# Fitting an antibody to an Enterobacter response regulator

The surface covered here is mostly helical, with a short loop, several nonpolar side chains and flanking arginines. It belongs to a response regulator transcription factor from the Enterobacter cloacae complex, and the binder is an antibody Fv. Every structure and outcome below is computed, and none is measured.

Target sequence: AQIREILISESAWEEMTCLFAPSLIEATNNFLEQQRIFELCKSYHALTRREKQIFKLAINGLQNKQIASELGISEITVKVHRRRVMDKMQVRTLADLVHAAGTLQIGKSHCPPRKNY

Starting binder: VH: DVQLQESGPSLVKPSQTLSLTCSVTGDSITRNSWSWIRKFPGNRLEYMGYVSSSGYADYNPSLKSRISITRDTSKNQYYLDLNSVTTEDTATYYCANNTGDYWGQGTLVTVSA VL: DIVLTQSPATLSVTPGNSVSLSCRASQSIDNLLHWYQQKSHESPRLLIKAASELESGIPSRFSGSGSGTDFTLSINSVETEDFGMYFCQQILDDIRTFGGGTKLEIK

Folding the sequences together gives this model.
């Protein structure tokens, strides 16, 4: 627990030069993270209205039967929509889908609403 | 066994509200999703909308804001209200569970002056 | 909207022969298609769920196949009780749509 704080606190003087070098690496990582967030946001906006509903319920831990009951549709319909969500978001597991959702929420810019044209 | 029966007027004047009741026996309406479907002259079927077991409702966009589907769980009934009807709303109206394995007998509603 | 196109509009058949009815979707609906039968003065009757699953109580001479956009209802050895209208229904959308129907009539 205390070791993580060593990276920040006590070695501040010894890492002053290292902070300059890591800050160039940090700027590069921020650009790559912004590109990743953009691609995830693009994928999210490619979801249909129903697929976005399924996405939101699934990442909150609802099972297919519970989603079907909440939305008033059949469980087989939920399974198809869920599969389409996974395909469009380019993930294979619920865990990966939850990670994608966290990235969309944790990034510096939330995924903005789709622009009206 | 589950049984559904439609009831309501067989004649409605243009611009009025068409109100139908579906009475359900053999199951609680809180255990299923329930829909309204209509069959126009010429054998075209149109799915109008549904109400879910939790009370969520969704409607055919072609009916826009003039449709409402509601329920009364104490009477085990659900309802169709279709506002501002025209002669184009003349059809046989069916209630059904949303899985489609139980249907009412259908009720013909004519919209004319 | 997902449009379902059924063909032919009318199919005349002698009892004992086999027939196939077509339903084509305007976009992929995976296997999310139901088939209904409706005889004169009766309510629709669910025959096939999810493209190929025979509903309980439906005779085994009925079968369904297809996925994506092209679907088929087959009736082996048509019986006189089978004449009537047949409708496909997509269940991908929360607001479902029906095909225009195929009338199966005696030749």
């Amino acid at each position: 627990a205390q070791i993580r704080e060593i990276l920040i606190s006590e070695s501040a003087w010894e890492e002053m030069t290292c902070l300059f070098a890591p800050s160039l690496i940090e700027a590069t990582n921020n650009f790559l993270e912004q590109q990743r967030i953009f691609e995830l946001c693009k994928s999210y906006h490619a979801l249909t209205r129903r697929e976005k509903q399924i996405f939101k319920l699934a990442i909150n831990g609802l099972q297919n039967k519970q989603i079907a009951s909440e939305l008033g549709i059949s469980e087989i319909t939920v399974k198809v929509h869920r599969r389409r969500v996974m395909d469009k978001m380019q993930v294979r597991t619920l865990a990966d889908l939850v990670h994608a959702a966290g990235t969309l929420q944790i990034g510096k810019s939330h995924c903005p609403p789709r622009k009206n044209y | 066994d589950v049984q559904l029966q439609e009831s309501g007027p067989s004649l409605v004047k243009p611009s009025q509200t068409l109100s139908l009741t579906c009475s359900v026996t053999g199951d609680s309406i809180t255990r299923n999703s329930w829909s309204w479907i209509r069959k126009f002259p010429g054998n075209r079927l149109e799915y109008m909308g549904y109400v879910s077991s939790s009370g969520y409702a969704d409607y055919n966009p072609s009916l826009k804001s003039r449709i409402s589907i509601t329920r009364d769980t104490s009477k085990n009934q659900y309802y169709l209200d279709l506002n501002s009807v025209t002669t184009e709303d003349t059809a046989t109206y069916y209630c059904a569970n949303n899985t489609g394995d139980y249907w009412g007998q259908g009720t013909l509603v004519t919209v004319s002056a | 909207d997902i449009v379902l196109t059924q063909s032919p509009a009318t199919l005349s058949v002698t009892p004992g022969n086999s027939v196939s009815l077509s339903c084509r979707a305007s976009q992929s609906i995976d296997n999310l298609l139901h088939w209904y039968q409706q005889k004169s003065h009766e309510s629709p009757r669910l025959l096939i769920k999810a493209a190929s699953e025979l509903e309980s109580g439906i005779p085994s001479r009925f079968s369904g196949s297809g996925s994506g956009t092209d679907f088929t209802l087959s009736i082996n050895s048509v019986e006189t009780e089978d004449f009537g209208m047949y409708f496909c229904q997509q269940i991908l959308d929360d607001i479902r749509t029906f095909g225009g129907g195929t009338k199966l009539e005696i030749k």

Numbering runs sequentially along each chain. Binder residues are marked heavy or light; unmarked residues are the target's. Each variant is compared with the template, the best design so far.

## Light R96->Y

Light R96, in CDR-L3, has no steady target contact. Does this variant gain or lose affinity?

Prediction: It gains a great deal and becomes the template. The tyrosine only grazes I73, but heavy S52 and S54 gain hydrogen bonds to the E70 backbone. Removing a positive charge facing an arginine-rich target may also help.

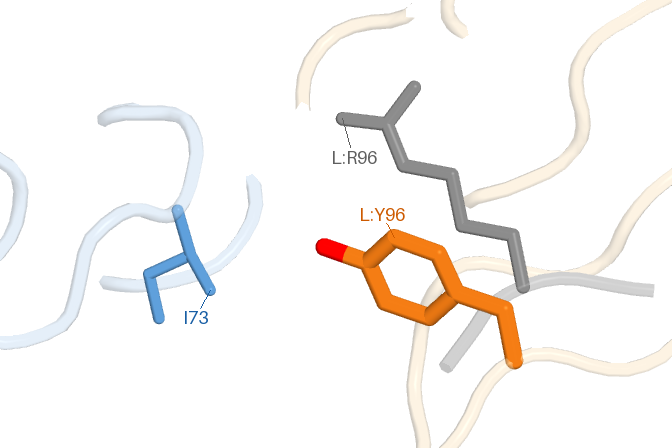
Light R96->Y near I73, with the old side chain gray, the new one orange and target residues blue. Throughout, dashed lines are the polar contacts of just the one model drawn; the discussion ignores those that don't recur across predictions.

## Light L32->K

Light L32, in CDR-L1, packs against I76, T77 and V80. What is your call: keep, cut or indifferent?

Prediction: Cut; binding worsens sharply. No reliable pose emerges, probably because this largely nonpolar patch cannot accommodate a charge.

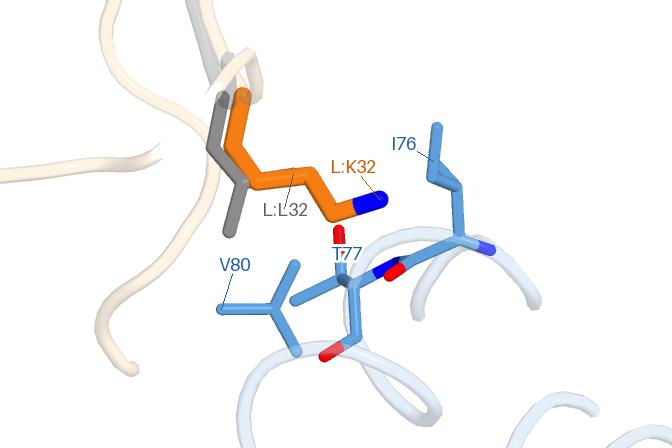
Light L32->K, overlaid on the earlier pose, with I76, T77 and V80.

## Heavy D58->E/T99->N

Heavy D58, in CDR-H2, forms a salt bridge with R49; heavy T99, in CDR-H3, has no lasting contact. Does the binder become less sticky?

Prediction: No, stickier, and this becomes the template. The longer glutamate reaches both R49 and R50, while the asparagine brushes S74. Either replacement could be responsible.

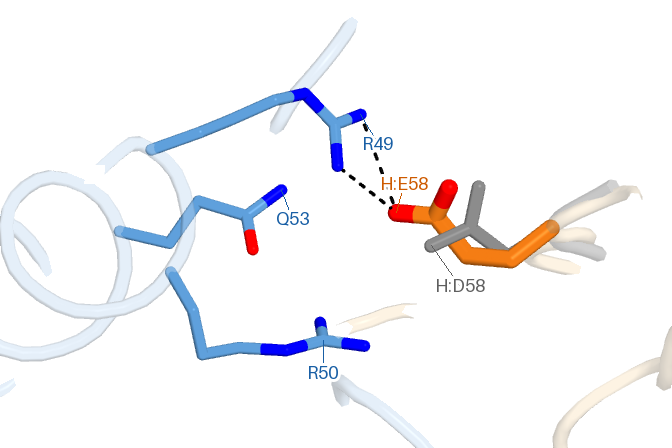
Heavy D58->E with R49, R50 and Q53.

## Heavy S54->R

Heavy S54, in CDR-H2, hydrogen-bonds to the E70 backbone. Does affinity rise or fall?

Prediction: It falls. The arginine packs against E70 and forms a salt bridge, which apparently does not repay its bulk and the lost backbone bond.

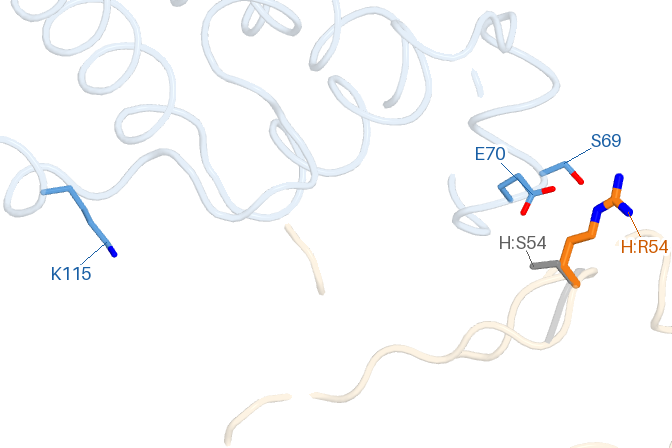
Heavy S54->R with S69, E70 and K115.

## Heavy Y56->R/E58->I

Heavy Y56, in CDR-H2, hydrogen-bonds to R49 and Q53 and rests on L71; heavy E58 pairs with R49 and R50. Keep, cut or indifferent?

Prediction: Cut; binding worsens. The arginine only skims L7, E70 and L71, the isoleucine finds no partner, and neighboring contacts to E70 and L71 disappear. Together, the replacements probably spoil the charge match.

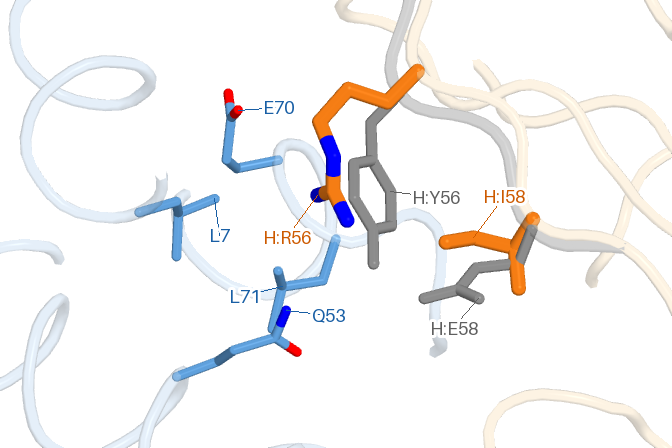
Heavy Y56->R/E58->I with L7, Q53, E70 and L71, the old binder overlaid on the new pose.

## Heavy Y56->F/light S28->N/light L32->D

Heavy Y56 touches R49, Q53 and L71. In CDR-L1, light S28 bonds through its backbone to R84, and light L32 covers I76, T77 and V80. Is this variant less sticky?

Prediction: Yes, far less. No pose can be trusted. Another charge at light 32 is a plausible cause, though the three replacements cannot be separated.

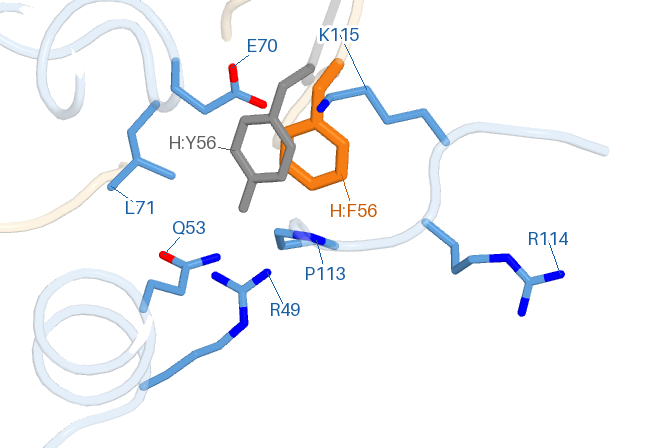
Heavy Y56->F, overlaid on the earlier pose, with nearby residues including R49, Q53 and L71.

## Heavy S54->K/light I91->V

Heavy S54 bonds to the E70 backbone; light I91, in CDR-L3, bonds through its own backbone to T77. Is affinity gained or lost?

Prediction: Neither, so the template stays. Valine preserves the T77 bond. Lysine forms a salt bridge with E70, perhaps offsetting the backbone bonds lost at heavy 52 and 54.

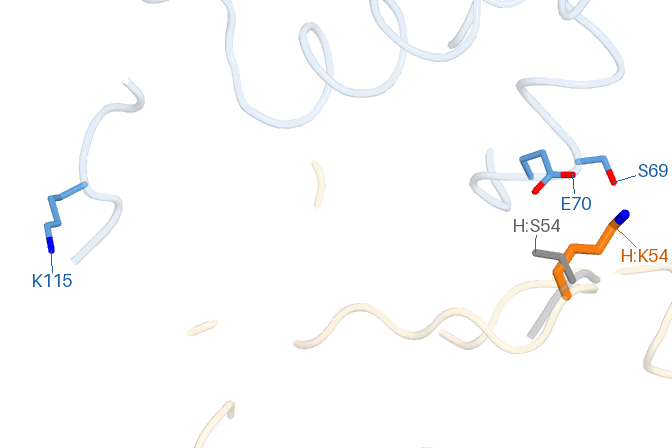
Heavy S54->K with S69, E70 and K115.

## Heavy Y56->P/heavy E58->D/light L92->M

Heavy Y56 touches R49, Q53 and L71, and heavy E58 pairs with R49 and R50. Light L92, in CDR-L3, packs on H81 and R84, with a backbone bond to H81. Would you keep this variant?

Prediction: Cut; binding is much worse. Methionine retains the leucine's contacts, but proline makes none and aspartate reaches only R49. The pose moves and heavy Y50 releases R50 and L71, suggesting that the damage lies in CDR-H2.

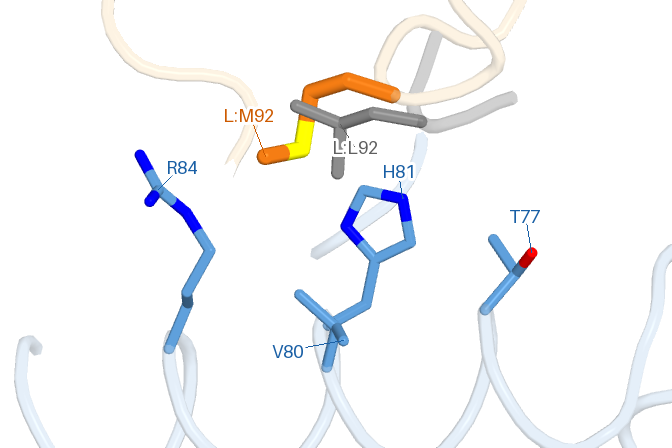
Light L92->M with T77, V80, H81 and R84.

## Heavy G55->T/light D94->S

Heavy G55, in CDR-H2, has no steady contact; light D94, in CDR-L3, forms salt bridges with R49 and R50. Does stickiness drop?

Prediction: No, it is about equal, and the template stays. Threonine grazes R4, and serine scarcely meets the arginines. New contacts between heavy S54 and E70 may compensate, or heavy E58 may supply enough charge.

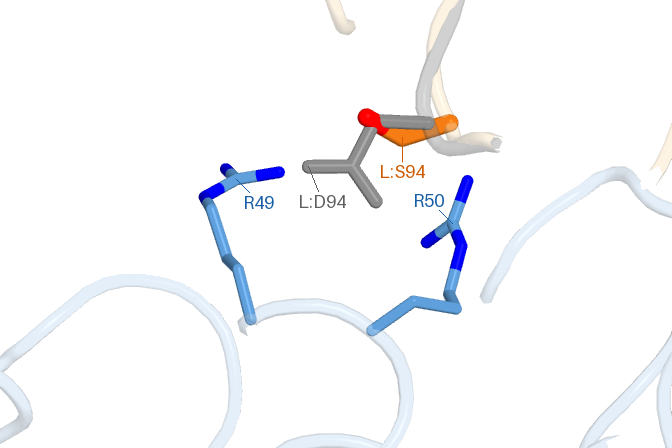
Light D94->S with R49 and R50, the old binder overlaid on the new pose.

## Heavy S33->A/light N31->G

Heavy S33, in CDR-H1, packs on G72 and bonds to its backbone; light N31, in CDR-L1, brushes V80. Does the variant gain or lose affinity?

Prediction: It gains and becomes the template. Alanine settles on L71, and glycine has no steady contact. The binder shifts, with heavy Y50 trading R50 and L71 for Q53. Smaller side chains may allow better seating, but neither is tested alone.

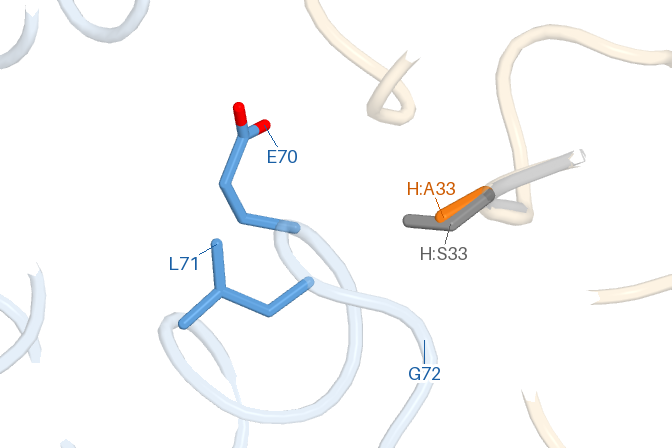
Heavy S33->A with E70, L71 and G72, the old binder overlaid on the new pose.

## Heavy A57->L

Heavy A57, in CDR-H2, has no lasting target contact. Keep, cut or indifferent?

Prediction: Indifferent; binding is flat and the template stays. Leucine also finds no partner, so its extra bulk seems to go unused.

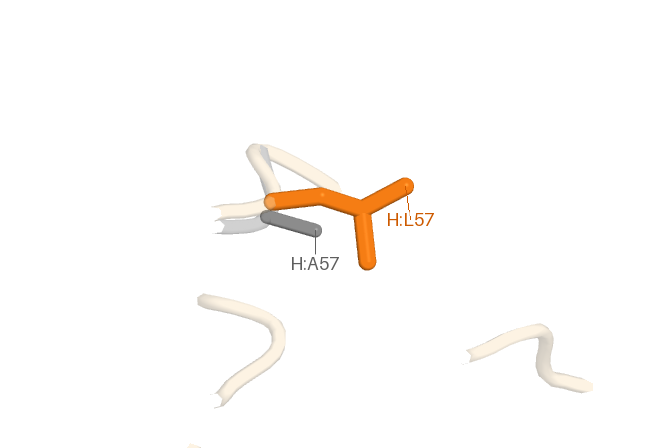
Heavy A57->L, with no target residue close enough to draw.

## Light E53->T

Light E53, in CDR-L2, just reaches I76. Does the binder become less sticky?

Prediction: No, about equally sticky, leaving the template in place. Threonine loses that faint contact, which presumably contributes little.

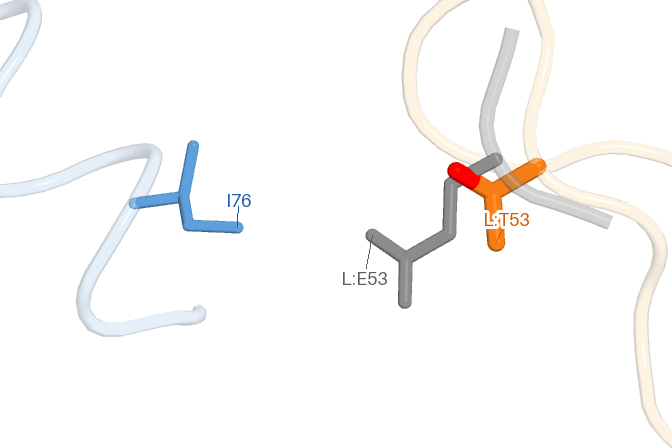
Light E53->T with I76.

## Light L92->Q

Light L92 packs on R84 and bonds through its backbone to H81. Which way does affinity move?

Prediction: It stays about level, and the template stands. Glutamine preserves both contacts and adds a hydrogen bond to R84, perhaps worth no more than the bonds to water it replaces.

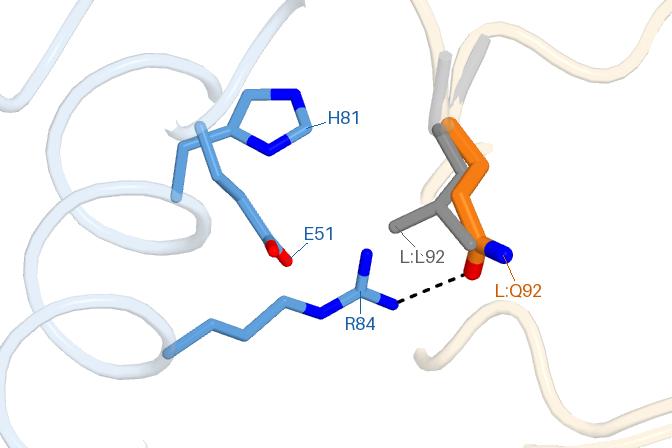
Light L92->Q with E51, H81 and R84.

## Heavy A57->L/heavy D101->P/light D93->G

Heavy A57 and heavy D101, the latter in CDR-H3, have no steady contacts. Light D93, in CDR-L3, bonds to the backbone of R49 and R50. What is your call?

Prediction: Keep; binding improves, making this the template. Leucine and proline stay clear of the target, and glycine grazes R50. The pose shifts, returning heavy Y50 to R50 and L71, and heavy A33 to G72. Since the leucine alone is neutral, proline or glycine may be reshaping a loop.

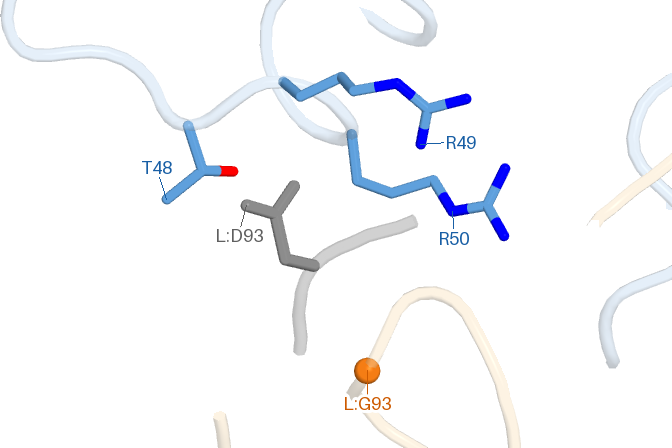
Light D93->G with T48, R49 and R50.

## Heavy S52->N/light I91->F

Heavy S52, in CDR-H2, bonds to the E70 backbone; light I91 packs on I76 and bonds to T77. Is any stickiness lost?

Prediction: No, it is much the same, so the template stays. Phenylalanine keeps both contacts. Asparagine bonds to the backbone of S69 and E70, while heavy S53 and S54 lose bonds there, apparently an even trade.

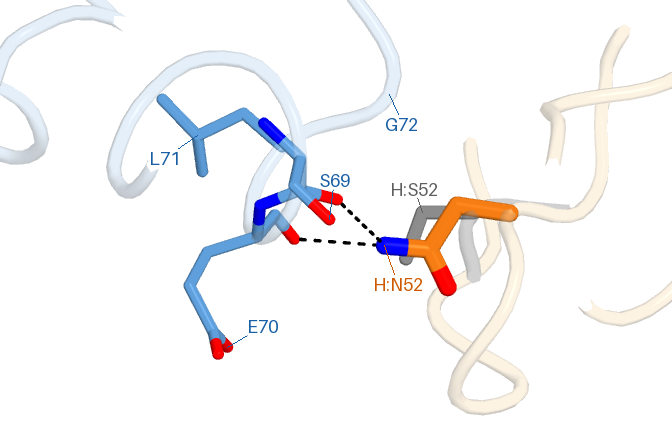
Heavy S52->N with S69, E70, L71 and G72.

## Heavy Y56->F/light L92->P

Heavy Y56 packs on L7 and L71 and bonds to R49 and Q53. Light L92 packs on H81 and bonds to it through its backbone. Is affinity gained or lost?

Prediction: Much is lost. Phenylalanine, lacking the hydroxyl, only packs on L7 and I8. Proline, lacking a backbone NH, loses the H81 bond, and neighboring bonds to T77 and S74 vanish. Both replacements may contribute.

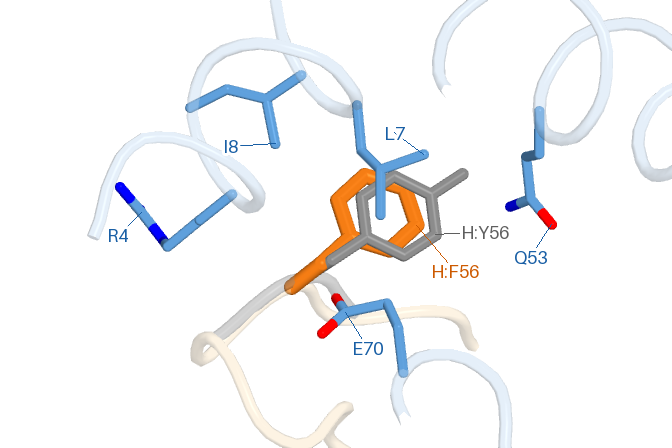
Heavy Y56->F with R4, L7, I8, Q53 and E70, the old binder overlaid on the new pose.

## Heavy N98->D

Heavy N98, in CDR-H3, hydrogen-bonds to the G72 backbone. Keep, cut or indifferent?

Prediction: Cut; binding worsens greatly. Aspartate hardly meets G72, and heavy N99 and light Y96 lose their packing on I73. The asparagine probably donates a bond to a backbone carbonyl, which a carboxylate cannot do.

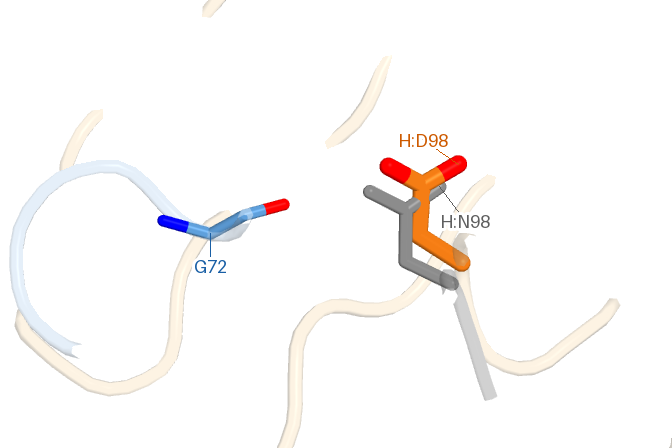
Heavy N98->D with G72.

## Heavy N98->T/N99->Q

Heavy N98 bonds to G72; heavy N99 bonds to the backbone of G72 and S74 and packs on I73 and S74. Does the binder become less sticky?

Prediction: Yes, less sticky. Threonine only brushes G72, and glutamine retains just the S74 packing. Asparagine's reach seems suited to this loop, though the two effects are not separated.

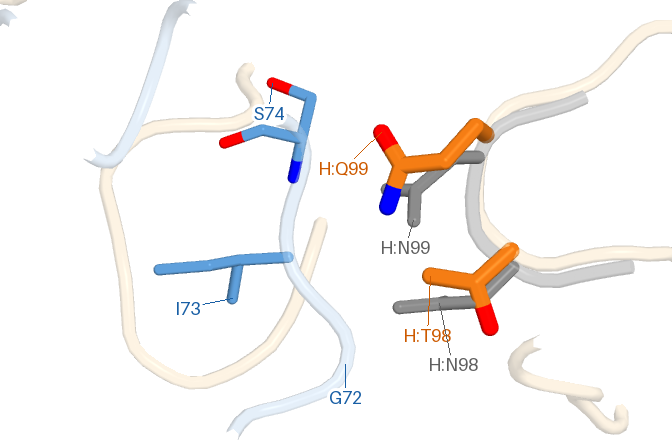
Heavy N98->T/N99->Q with G72, I73 and S74.

## What this target wants

The best design, predicted to bind far better than the start, carries heavy S33->A/A57->L/D58->E/T99->N/D101->P and light N31->G/D93->G/R96->Y.

Final binder: VH: DVQLQESGPSLVKPSQTLSLTCSVTGDSITRNAWSWIRKFPGNRLEYMGYVSSSGYLEYNPSLKSRISITRDTSKNQYYLDLNSVTTEDTATYYCANNNGPYWGQGTLVTVSA VL: DIVLTQSPATLSVTPGNSVSLSCRASQSIDGLLHWYQQKSHESPRLLIKAASELESGIPSRFSGSGSGTDFTLSINSVETEDFGMYFCQQILGDIYTFGGGTKLEIK

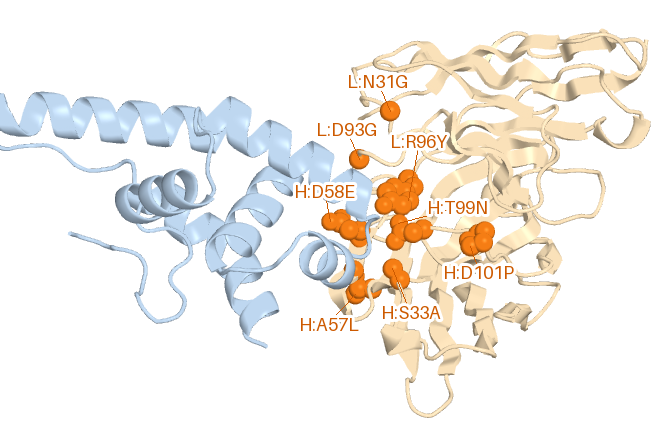
The final complex, target pale blue and binder pale orange, with side chains that differ from the start as orange spheres.

The predictions favor hydrogen bonds to the target's G72 to S74 loop from asparagines at heavy 98 and 99, with tyrosine at light 96 against I73. They favor leucine at light 32 over I76, T77 and V80. Around R49, R50 and L71, they favor tyrosines at heavy 50 and 56 and glutamate at heavy 58, although the latter two positions change only alongside others. Serines at heavy 52 to 54 suit S69 and E70, and light D30 pairs with R83 and R84 throughout the starting and final models.

Light 91 and 92, which bond through their backbones, tolerate some side-chain variety, as do the peripheral heavy 57 and light 53. The predictions argue against charge at light 32, aspartate at heavy 98, arginine at heavy 54 or light 96, and combinations that remove heavy Y56 or put proline at light 92.